The target was hydroxymethylpyrimidine kinase from Rhodocyclales, an enzyme of thiamine biosynthesis. The site comprised helical surface and an adjoining loop, and the binder was a 113-residue nanobody.

Target sequence: MSTQPAPHAVLSFAVSDPSGGGGLQGGLLTIAALGAHPLSVLTGISVRDSVRSEGLQATDGDWVADQARALLEDMPVHAFVIGQLASPENVTEVADVLTDYPDLPVVFAPDPGSAGDPLAEEEMLEALCELLVPQSTVLIADGELARRLTSDEEEQQESDITSAEYARRLLEFGAAQVLLTGAREPGPQLVNTLYGSTGVLRTDAWERLPGSFHGAGDTLAAALATFLAQGMELSAAVHAAQSYTWQALAQGWRPGMGPSFPNRFCTWSRP

Starting nanobody: DVQLVESGGGLVQPGGSLRLSCAASESISGIRALAWYRQGPGEQRELVAVILRGGRALYADSVKGRFTISRDNAKNMVYLLMSNLRPEDTAVYYCNRLLGEPWGQGTQVTVSS

Computed backbone of the complex, before any changes:
């Protein structure tokens, strides 16, 4: 019989990314690479390559719930990481599951998906804001996503709103902490800021890597959930997740015609 | 929870106008998104328009440019001003929180010559 301690388990909710660069696959690889046991709930099936997505078929909500509960009733789970959920029905089912585990960390990286229909997009944003933001231990978003999640005013009034104000609104909606990333900001440095109930908890600056990447957000979210599952203190976990993600991107490669993918095993020693 | 009661429906000729009203039993100032839905004969209920707390409005393509949604937080009212009405706009119209339940009785709009 093994004498090794059981690894911590992280349950990932996400859409399949068949390219392996992001989505469910990217999250599971990140969890495994960091020495935790990856568990999965498939929220949708996508057709995509390294360049673009061609389609998305949402998993039925009762199947999403059944996948999660089968695992949770069988084994200990130490953290959740929530990515794309593909439908408002799935948001409801995931939110219901999480209400039974209020003491476990929830890393939420909202992805309302690509919507050609503003009303469908608003339905997803409403579900995410009403049902999952309040259950978030750490909500991860860039400024544009934070704006979409909190923007309820006319465009001209929003031109005066800072990233700090978007973070405050997300905290008011019930997120315990907000990690606001500078991924889409111009400049030589990417600056990420962690906000909590007392204001700014930490600020980290990273040299912006050249080129474009697929799966960076999924990597950051899964890494953070893994470090929290392993018992790391929040501020330290947020820094470690950013450092790991930066290293994975710096050692990335371009598998096809699209952007580079993270090297999730960047910290492993090879015999 | 907040009860929402629709009114203002009726019979109108093609090209006509009608204003629907929705009265809330409690304050709506804290509700992020309020909406009008409609359900035609034998059809699924569909989202027509959304109004956010700050005044931003969104519309289905089929009604864009013809319908205007608004909300009056002080009076706890939501409105749908419908103009240039067409026979395909014939439906029972419902007001609710976006993705909300339960549903009210709705208000019938019939566009017929």
């Amino acid at each position: 019989m093994s004498t090794q301690p059981a690894p911590h388990a992280v349950l990932s909710f996400a859409v399949s990314d068949p390219s392996g660069g992001g989505g469910l696959q990217g999250g599971l690889l990140t969890i495994a690479a960091l020495g935790a046991h990856p568990l999965s709930v498939l929220t949708g099936i996508s057709v995509r390559d390294s360049v673009r997505s061609e389609g998305l078929q949402a998993t039925d909500g009762d199947w999403v719930a059944d996948q999660a509960r089968a695992l949770l009733e069988d084994m200990p789970v130490h953290a959740f990481v929530i990515g794309q959920l593909a439908s408002p029905e799935n948001v409801t089912e995931v939110a219901d599951v999480l209400t039974d585990y209020p003491d476990l960390p929830v890393v939420f990286a909202p992805d309302p998906g690509s919507a050609g229909d503003p009303l469908a997009e608003e339905e997803m944003l409403e579900a995410l804001c009403e049902l999952l933001v309040p259950q978030s231990t750490v909500l991860i978003a860039d400024g544009e996503l934070a704006r979409r999640l909190t923007s309820d005013e006319e465009e001209q009034q929003e031109s005066d709103i800072t990233s700090a104000e978007y973070a405050r609104r997300l905290l008011e909606f019930g997120a315990a902490q907000v990690l606001l990333t500078g991924a889409r900001e111009p400049g030589p440095q990417l600056v990420n800021t962690l906000y909590g109930s007392t204001g700014v908890l930490r600020t980290d600056a990273w040299e912006r890597l050249p080129g474009s990447f697929h799966g960076a957000g999924d990597t950051l979210a899964a890494a953070l959930a893994t470090f929290l599952a392993q018992g790391m203190e929040l501020s330290a976990a947020v820094h470690a997740a950013q450092s790991y993600t930066w290293q994975a991107l710096a050692q990335g490669w371009r598998p096809g015609m699209g952007p580079s993918f993270p090297n999730r095993f960047c910290t492993w020693s090879r015999p | 929870d907040v009860q929402l009661v629709e009114s203002g429906g009726g019979l109108v000729q093609p090209g006509g106008s009608l204003r629907l009203s929705c009265a809330a039993s409690e304050s709506i100032s804290g509700i992020r998104a309020l909406a009008w839905y409609r359900q035609g004969p034998g059809e699924q209920r569909e989202l027509v328009a959304v109004i956010l707390r700050g005044g931003r409005a969104l519309y289905a393509d089929s009604v864009k440019g013809r319908f205007t949604i608004s909300r009056d937080n002080a009076k706890n009212m939501v409105y749908l001003l419908m103009s240039n009405l067409r026979p395909e706009d014939t439906a029972v119209y419902y007001c609710n929180r976006l993705l909300g339940e339960p549903w009210g009785q709705g208000t019938q709009v019939t566009v017929s010559s």

All structures and binding outcomes here were predicted by computer, not measured. Numbering runs sequentially along each chain, not by an antibody scheme.

Initially, the nanobody's Leu47, Val50, Leu58, Leu98 and Leu99 rested on a helical stretch of the target between Leu119 and Ala127. Arg32 in CDR1 formed salt bridges with target Glu122 and Glu126, and Arg53 in CDR2 with loop residue Asp152.

Round 1 tested R56K in CDR2, and the variant was predicted to bind far more weakly than the starting design. Arg56 had sat near the target's like-charged Arg147. Lysine kept that charge, yet the variant could not be placed reliably, leaving no contacts to explain the loss.

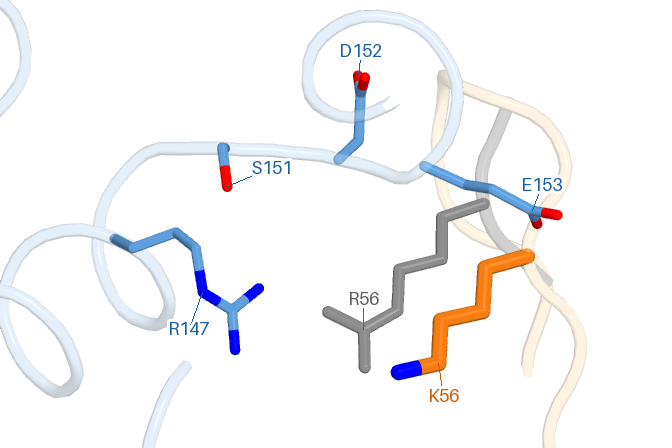
R56K near target Arg147 and Asp152, with the old side chain gray, the new one orange and target residues blue. Each close-up shows one of several predicted models, with close polar atoms joined by dashes; the text follows the consensus of the predictions, so the two can differ.

Bearing R53Q and G54L in round 2, the nanobody was expected to bind less strongly. Leu54 lay against target Asp152 and Glu153 and made a backbone hydrogen bond to Asp152, but neutral Gln53 gave up the salt bridge to that residue. The lost charge pair may have outweighed the new packing.

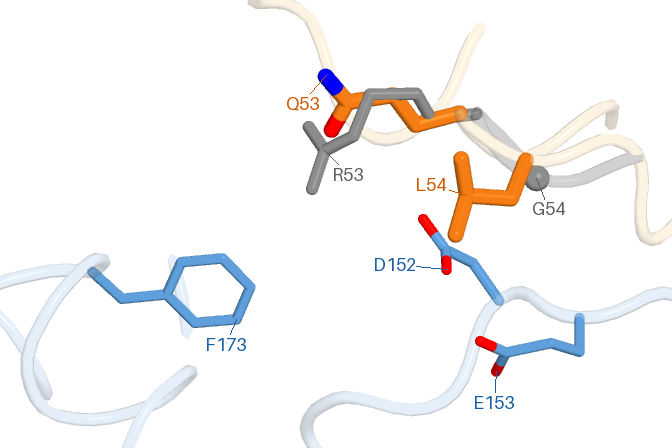
R53Q and G54L with target Asp152, Glu153 and Phe173.

Upon Y59V in round 3, the modelled complex formed far less readily. Both tyrosine and valine at this CDR2 position only grazed target Leu119, and packing elsewhere actually increased, so the contacts did not account for the result.

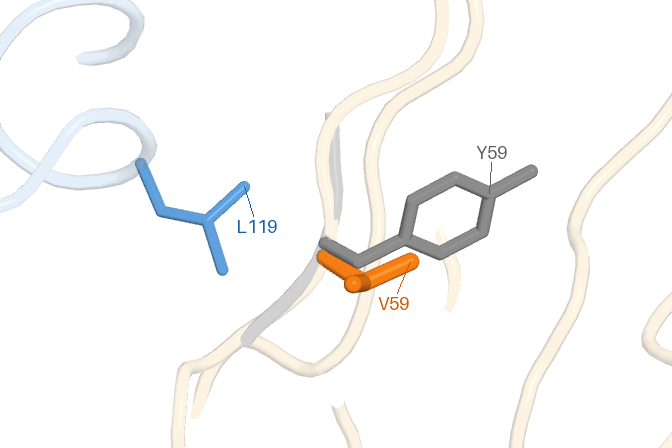
Y59V beside target Leu119.

Round 4 compared G55V with the starting design, and predicted binding was much weaker. Gly55 had only brushed target Asp152, and the variant found no dependable pose. Glycine allows backbone angles that branched valine disfavors, which the CDR2 turn may have needed.

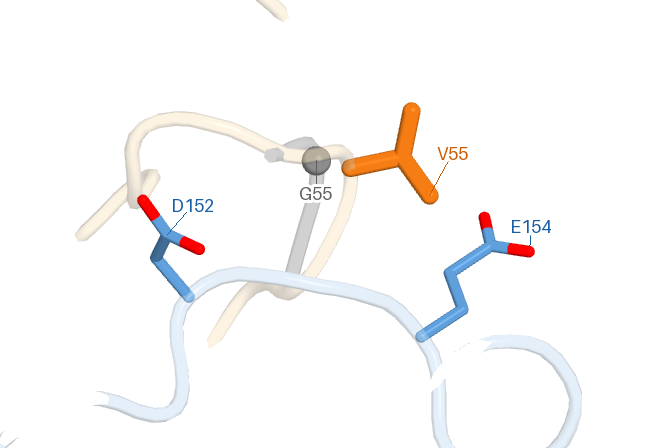
G55V laid onto the earlier design's pose, near target Asp152 and Glu154.

With L58Y in round 5, the nanobody was computed to bind far less strongly. Leu58 in CDR2 had leaned on target Glu122, whereas the variant's placement was uncertain. An aromatic ring was perhaps too bulky against this helix.

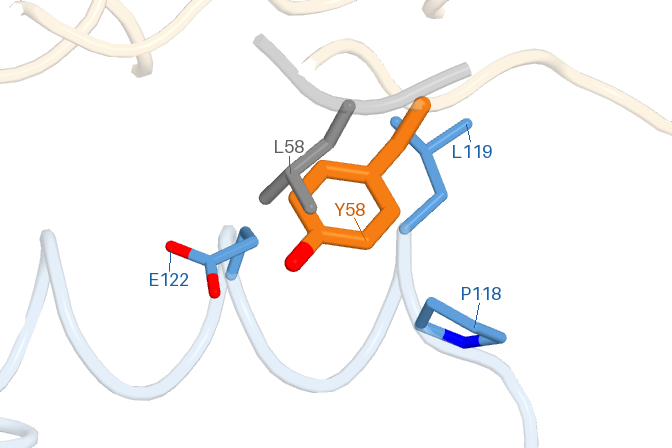
L58Y with target Pro118, Leu119 and Glu122.

After L52V and G54R in round 6, the complex was predicted to form much less readily. Leu52 in CDR2 had spanned target Glu122 and Asp152, touching both helix and loop. Shorter valine might not have reached across, but no trustworthy pose emerged and neither substitution was tested alone.

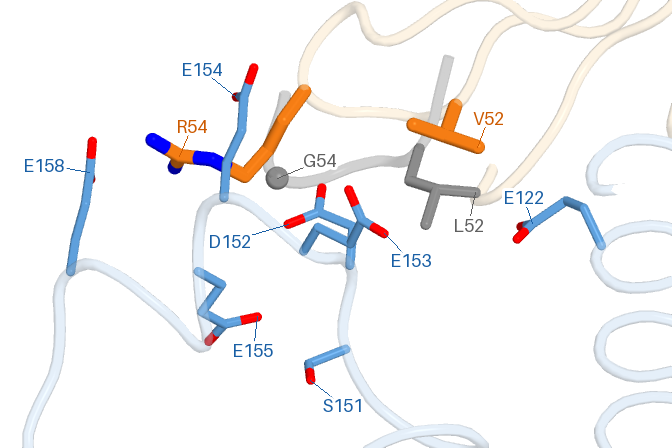
L52V and G54R with target Glu122 and the loop around Asp152.

In round 7, the L52N variant was modelled as binding far more weakly than the starting design. It too lacked a reliable pose. Small, polar asparagine may have been a poor replacement for the hydrocarbon that had lain between target Glu122 and Asp152.

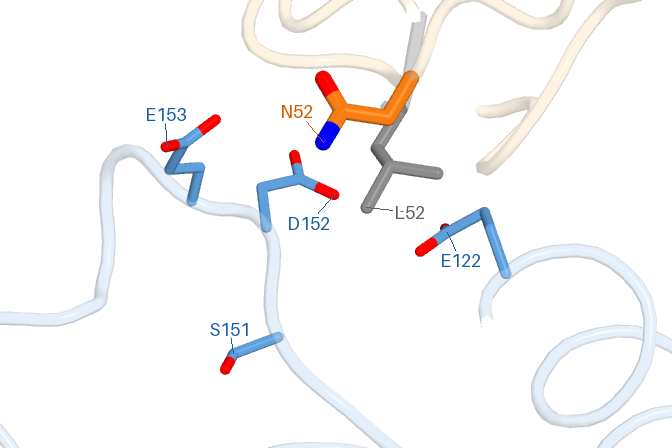
L52N with target Glu122, Ser151, Asp152 and Glu153.

Carrying V50G, G55F and Y59I in round 8, the nanobody was expected to bind much less strongly. Its position on the target was unresolved. The changes removed Val50's side chain from target Leu119 and again replaced the flexible Gly55, though any of the three could have been responsible.

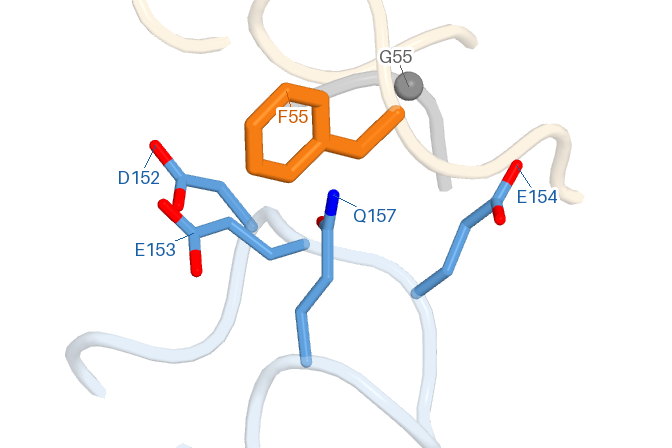
G55F laid onto the earlier design's pose, near target Asp152, Glu153 and Glu154.

Upon G55P and L58R in round 9, the computed complex formed far less readily, with no credible pose. Proline would have constrained the turn, while arginine put a long, charged group where leucine had met target Glu122. The starting design remained the current lead.

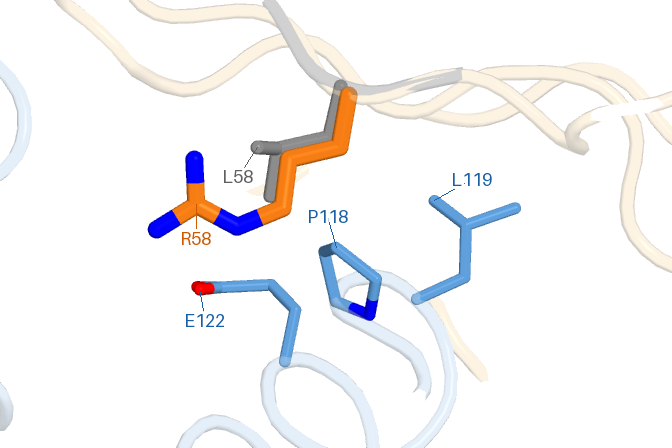
L58R laid onto the earlier design's pose, with target Pro118, Leu119 and Glu122.

Round 10 combined G54Y, R56K and Y59V, and the variant was predicted to bind tighter, becoming the current lead. Where glycine had hardly reached the target loop, Tyr54 lay against Ser151, Asp152 and Glu155, with a backbone hydrogen bond to Asp152. Lys56 formed a salt bridge with target Glu153, and Leu58 gained contact with target Pro118 and Leu119, although Arg53 lost its bridge to Asp152.

R56K and Y59V had each fared badly alone, so their effects evidently depended on context. A fuller fit against the loop plausibly helped, but the gain belonged to the combination.

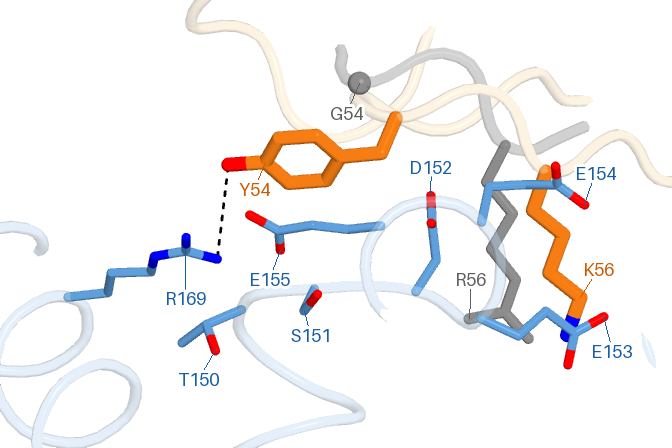
G54Y and R56K along the target loop from Thr150 to Glu155.

Bearing L52Y and L99S in round 11, the nanobody was modelled as binding far less strongly than the new lead. It could not be positioned with confidence. Tyrosine may have crowded the space between target Glu122 and Asp152, while serine removed most of a CDR3 side chain that had covered target Glu123, Glu126 and Ala127.

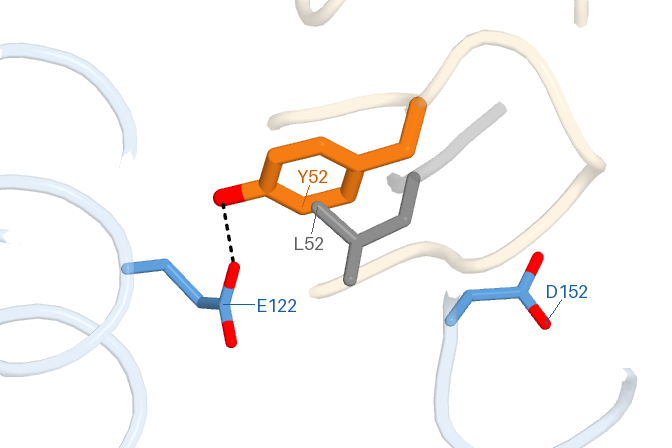
L52Y with target Glu122 and Asp152.

Following R32Y and A33H in round 12, the complex was expected to form much less readily. Arg32 had paired with target Glu122 and Glu126 and hydrogen-bonded to the backbone of Leu149, whereas Tyr32 kept no stable contact. His33 and Arg53 both engaged target Glu126, but Tyr54 lost its packing against Asp152. The new contacts apparently could not replace those lost.

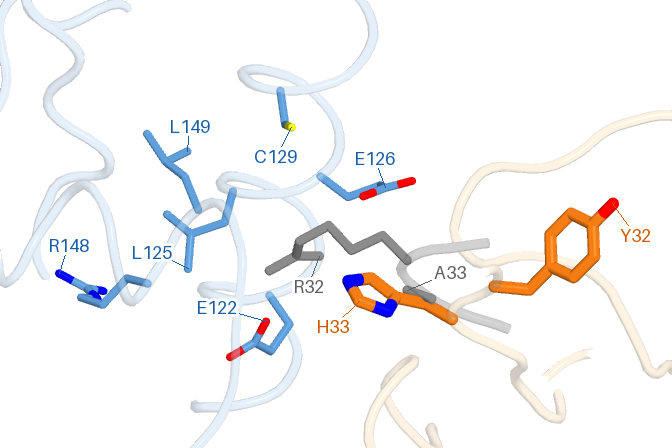
R32Y and A33H with target Glu122, Glu126 and Leu149.

Round 13 introduced R32L, Y54N and G55N, and predicted binding was far weaker than the current lead's. No dependable pose resulted. Losing Arg32's charge, Tyr54's broad contact with the loop or Gly55's flexibility could each have contributed.

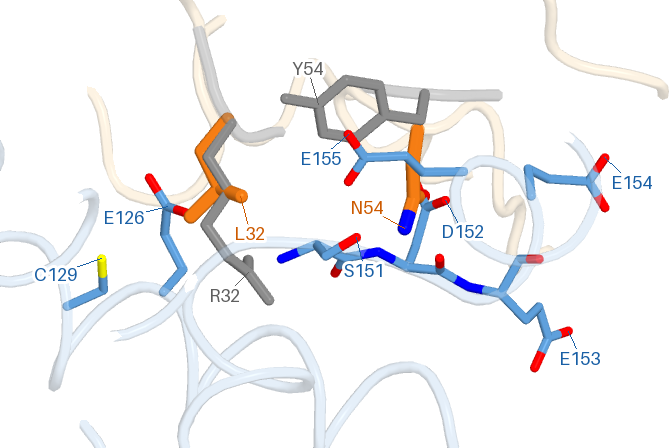
R32L and Y54N laid onto the earlier design's pose, with target Glu126, Cys129 and Asp152.

With L52K and Y54R in round 14, the nanobody was computed to bind more strongly, and both substitutions were carried forward. Lys52 still lay against target Asp152, but added a salt bridge to Glu122 and a hydrogen bond to the backbone of Ser151. Unlike valine, asparagine or tyrosine, lysine offered a slender hydrocarbon stem with a positive tip, which probably suited this acidic gap.

Arg54 engaged target Asp152 through both a salt bridge and a hydrogen bond between backbones, despite approaching the target's Arg168 and Arg169. Arg53 gained bridges to target Asp152 and Glu172, Arg32 traded its Glu122 bridge for contact with target Phe173, and Leu58 lost touch with target Pro118 and Leu119. Arg54 had also appeared in round 6, so its value likely depended on its neighbors.

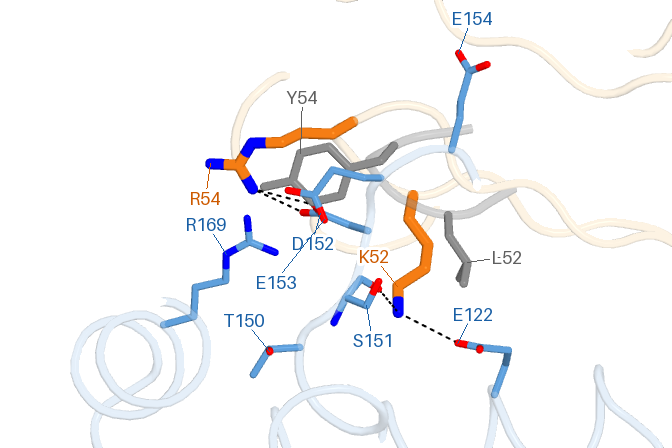
L52K and Y54R with target Glu122, Ser151, Asp152 and Arg169.

Upon L99F in round 15, the modelled complex formed far less readily. Phenylalanine touched the same target residues as leucine: Glu123, Glu126 and Ala127. However, neighboring Leu98 came away from target Glu122 and Glu123, and Arg54 lost its backbone bond to Asp152, suggesting that the larger ring shifted the nanobody's seating.

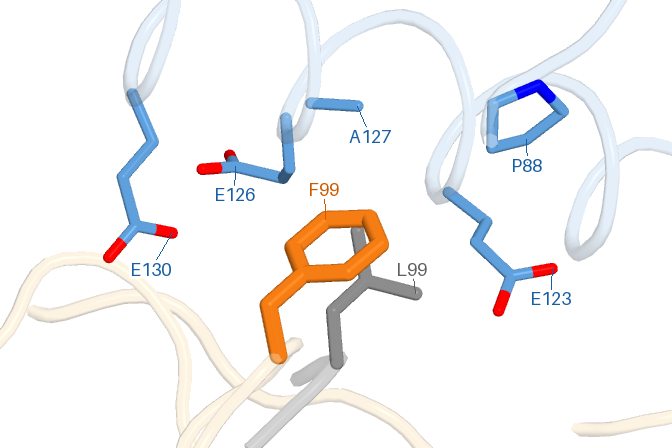
L99F with target Glu123, Glu126 and Ala127.

In round 16, the L58V variant was predicted to bind tighter than the current lead and replaced it. Leucine had rested only on target Glu122, while valine also met Pro118 and Leu119, and Lys56 no longer sat close to target Arg147. The compact side chain probably allowed a snugger fit, consistent with the poor showing of variants carrying tyrosine or arginine here.

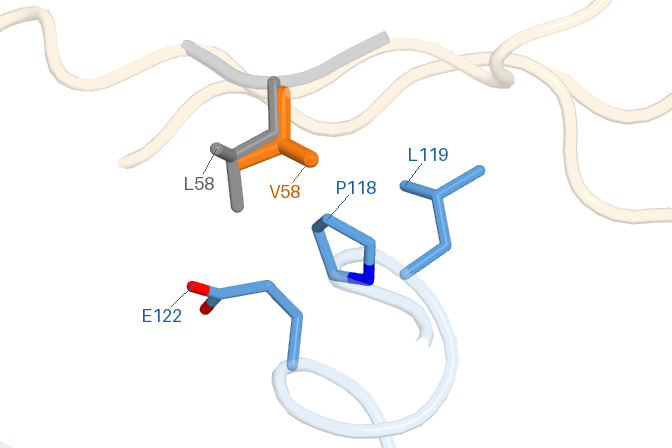
L58V with target Pro118, Leu119 and Glu122.

This variant was the best overall. It carried L52K, G54R, R56K, L58V and Y59V relative to the start, and was predicted to bind far more strongly, through a confidently modelled interface.

Final nanobody: DVQLVESGGGLVQPGGSLRLSCAASESISGIRALAWYRQGPGEQRELVAVIKRRGKAVVADSVKGRFTISRDNAKNMVYLLMSNLRPEDTAVYYCNRLLGEPWGQGTQVTVSS

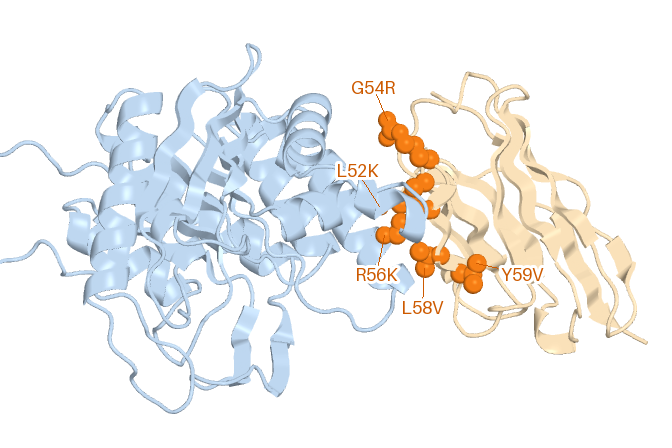
The final complex, with the target pale blue, the nanobody pale orange and side chains that differ from the start as orange spheres.

For this target, the predictions favored positive side chains facing the acidic surface: Arg32 against target Glu126 and Glu130, Lys52 and Lys56 against Glu122, and Arg53 and Arg54 around Asp152. The backbone of nanobody residues 54 to 56 also bonded to that of Asp152, with glycine preferred at 55. Over the helix, they favored modest aliphatic side chains, namely the nanobody's Leu47, Val50, Val58, Leu98 and Leu99. They disfavored variants that removed the charge at 32 or 53, replaced Gly55, put a short side chain at 52, or placed aromatic rings at 52, 58 or 99. Within CDR2, substitutions were best judged in combination.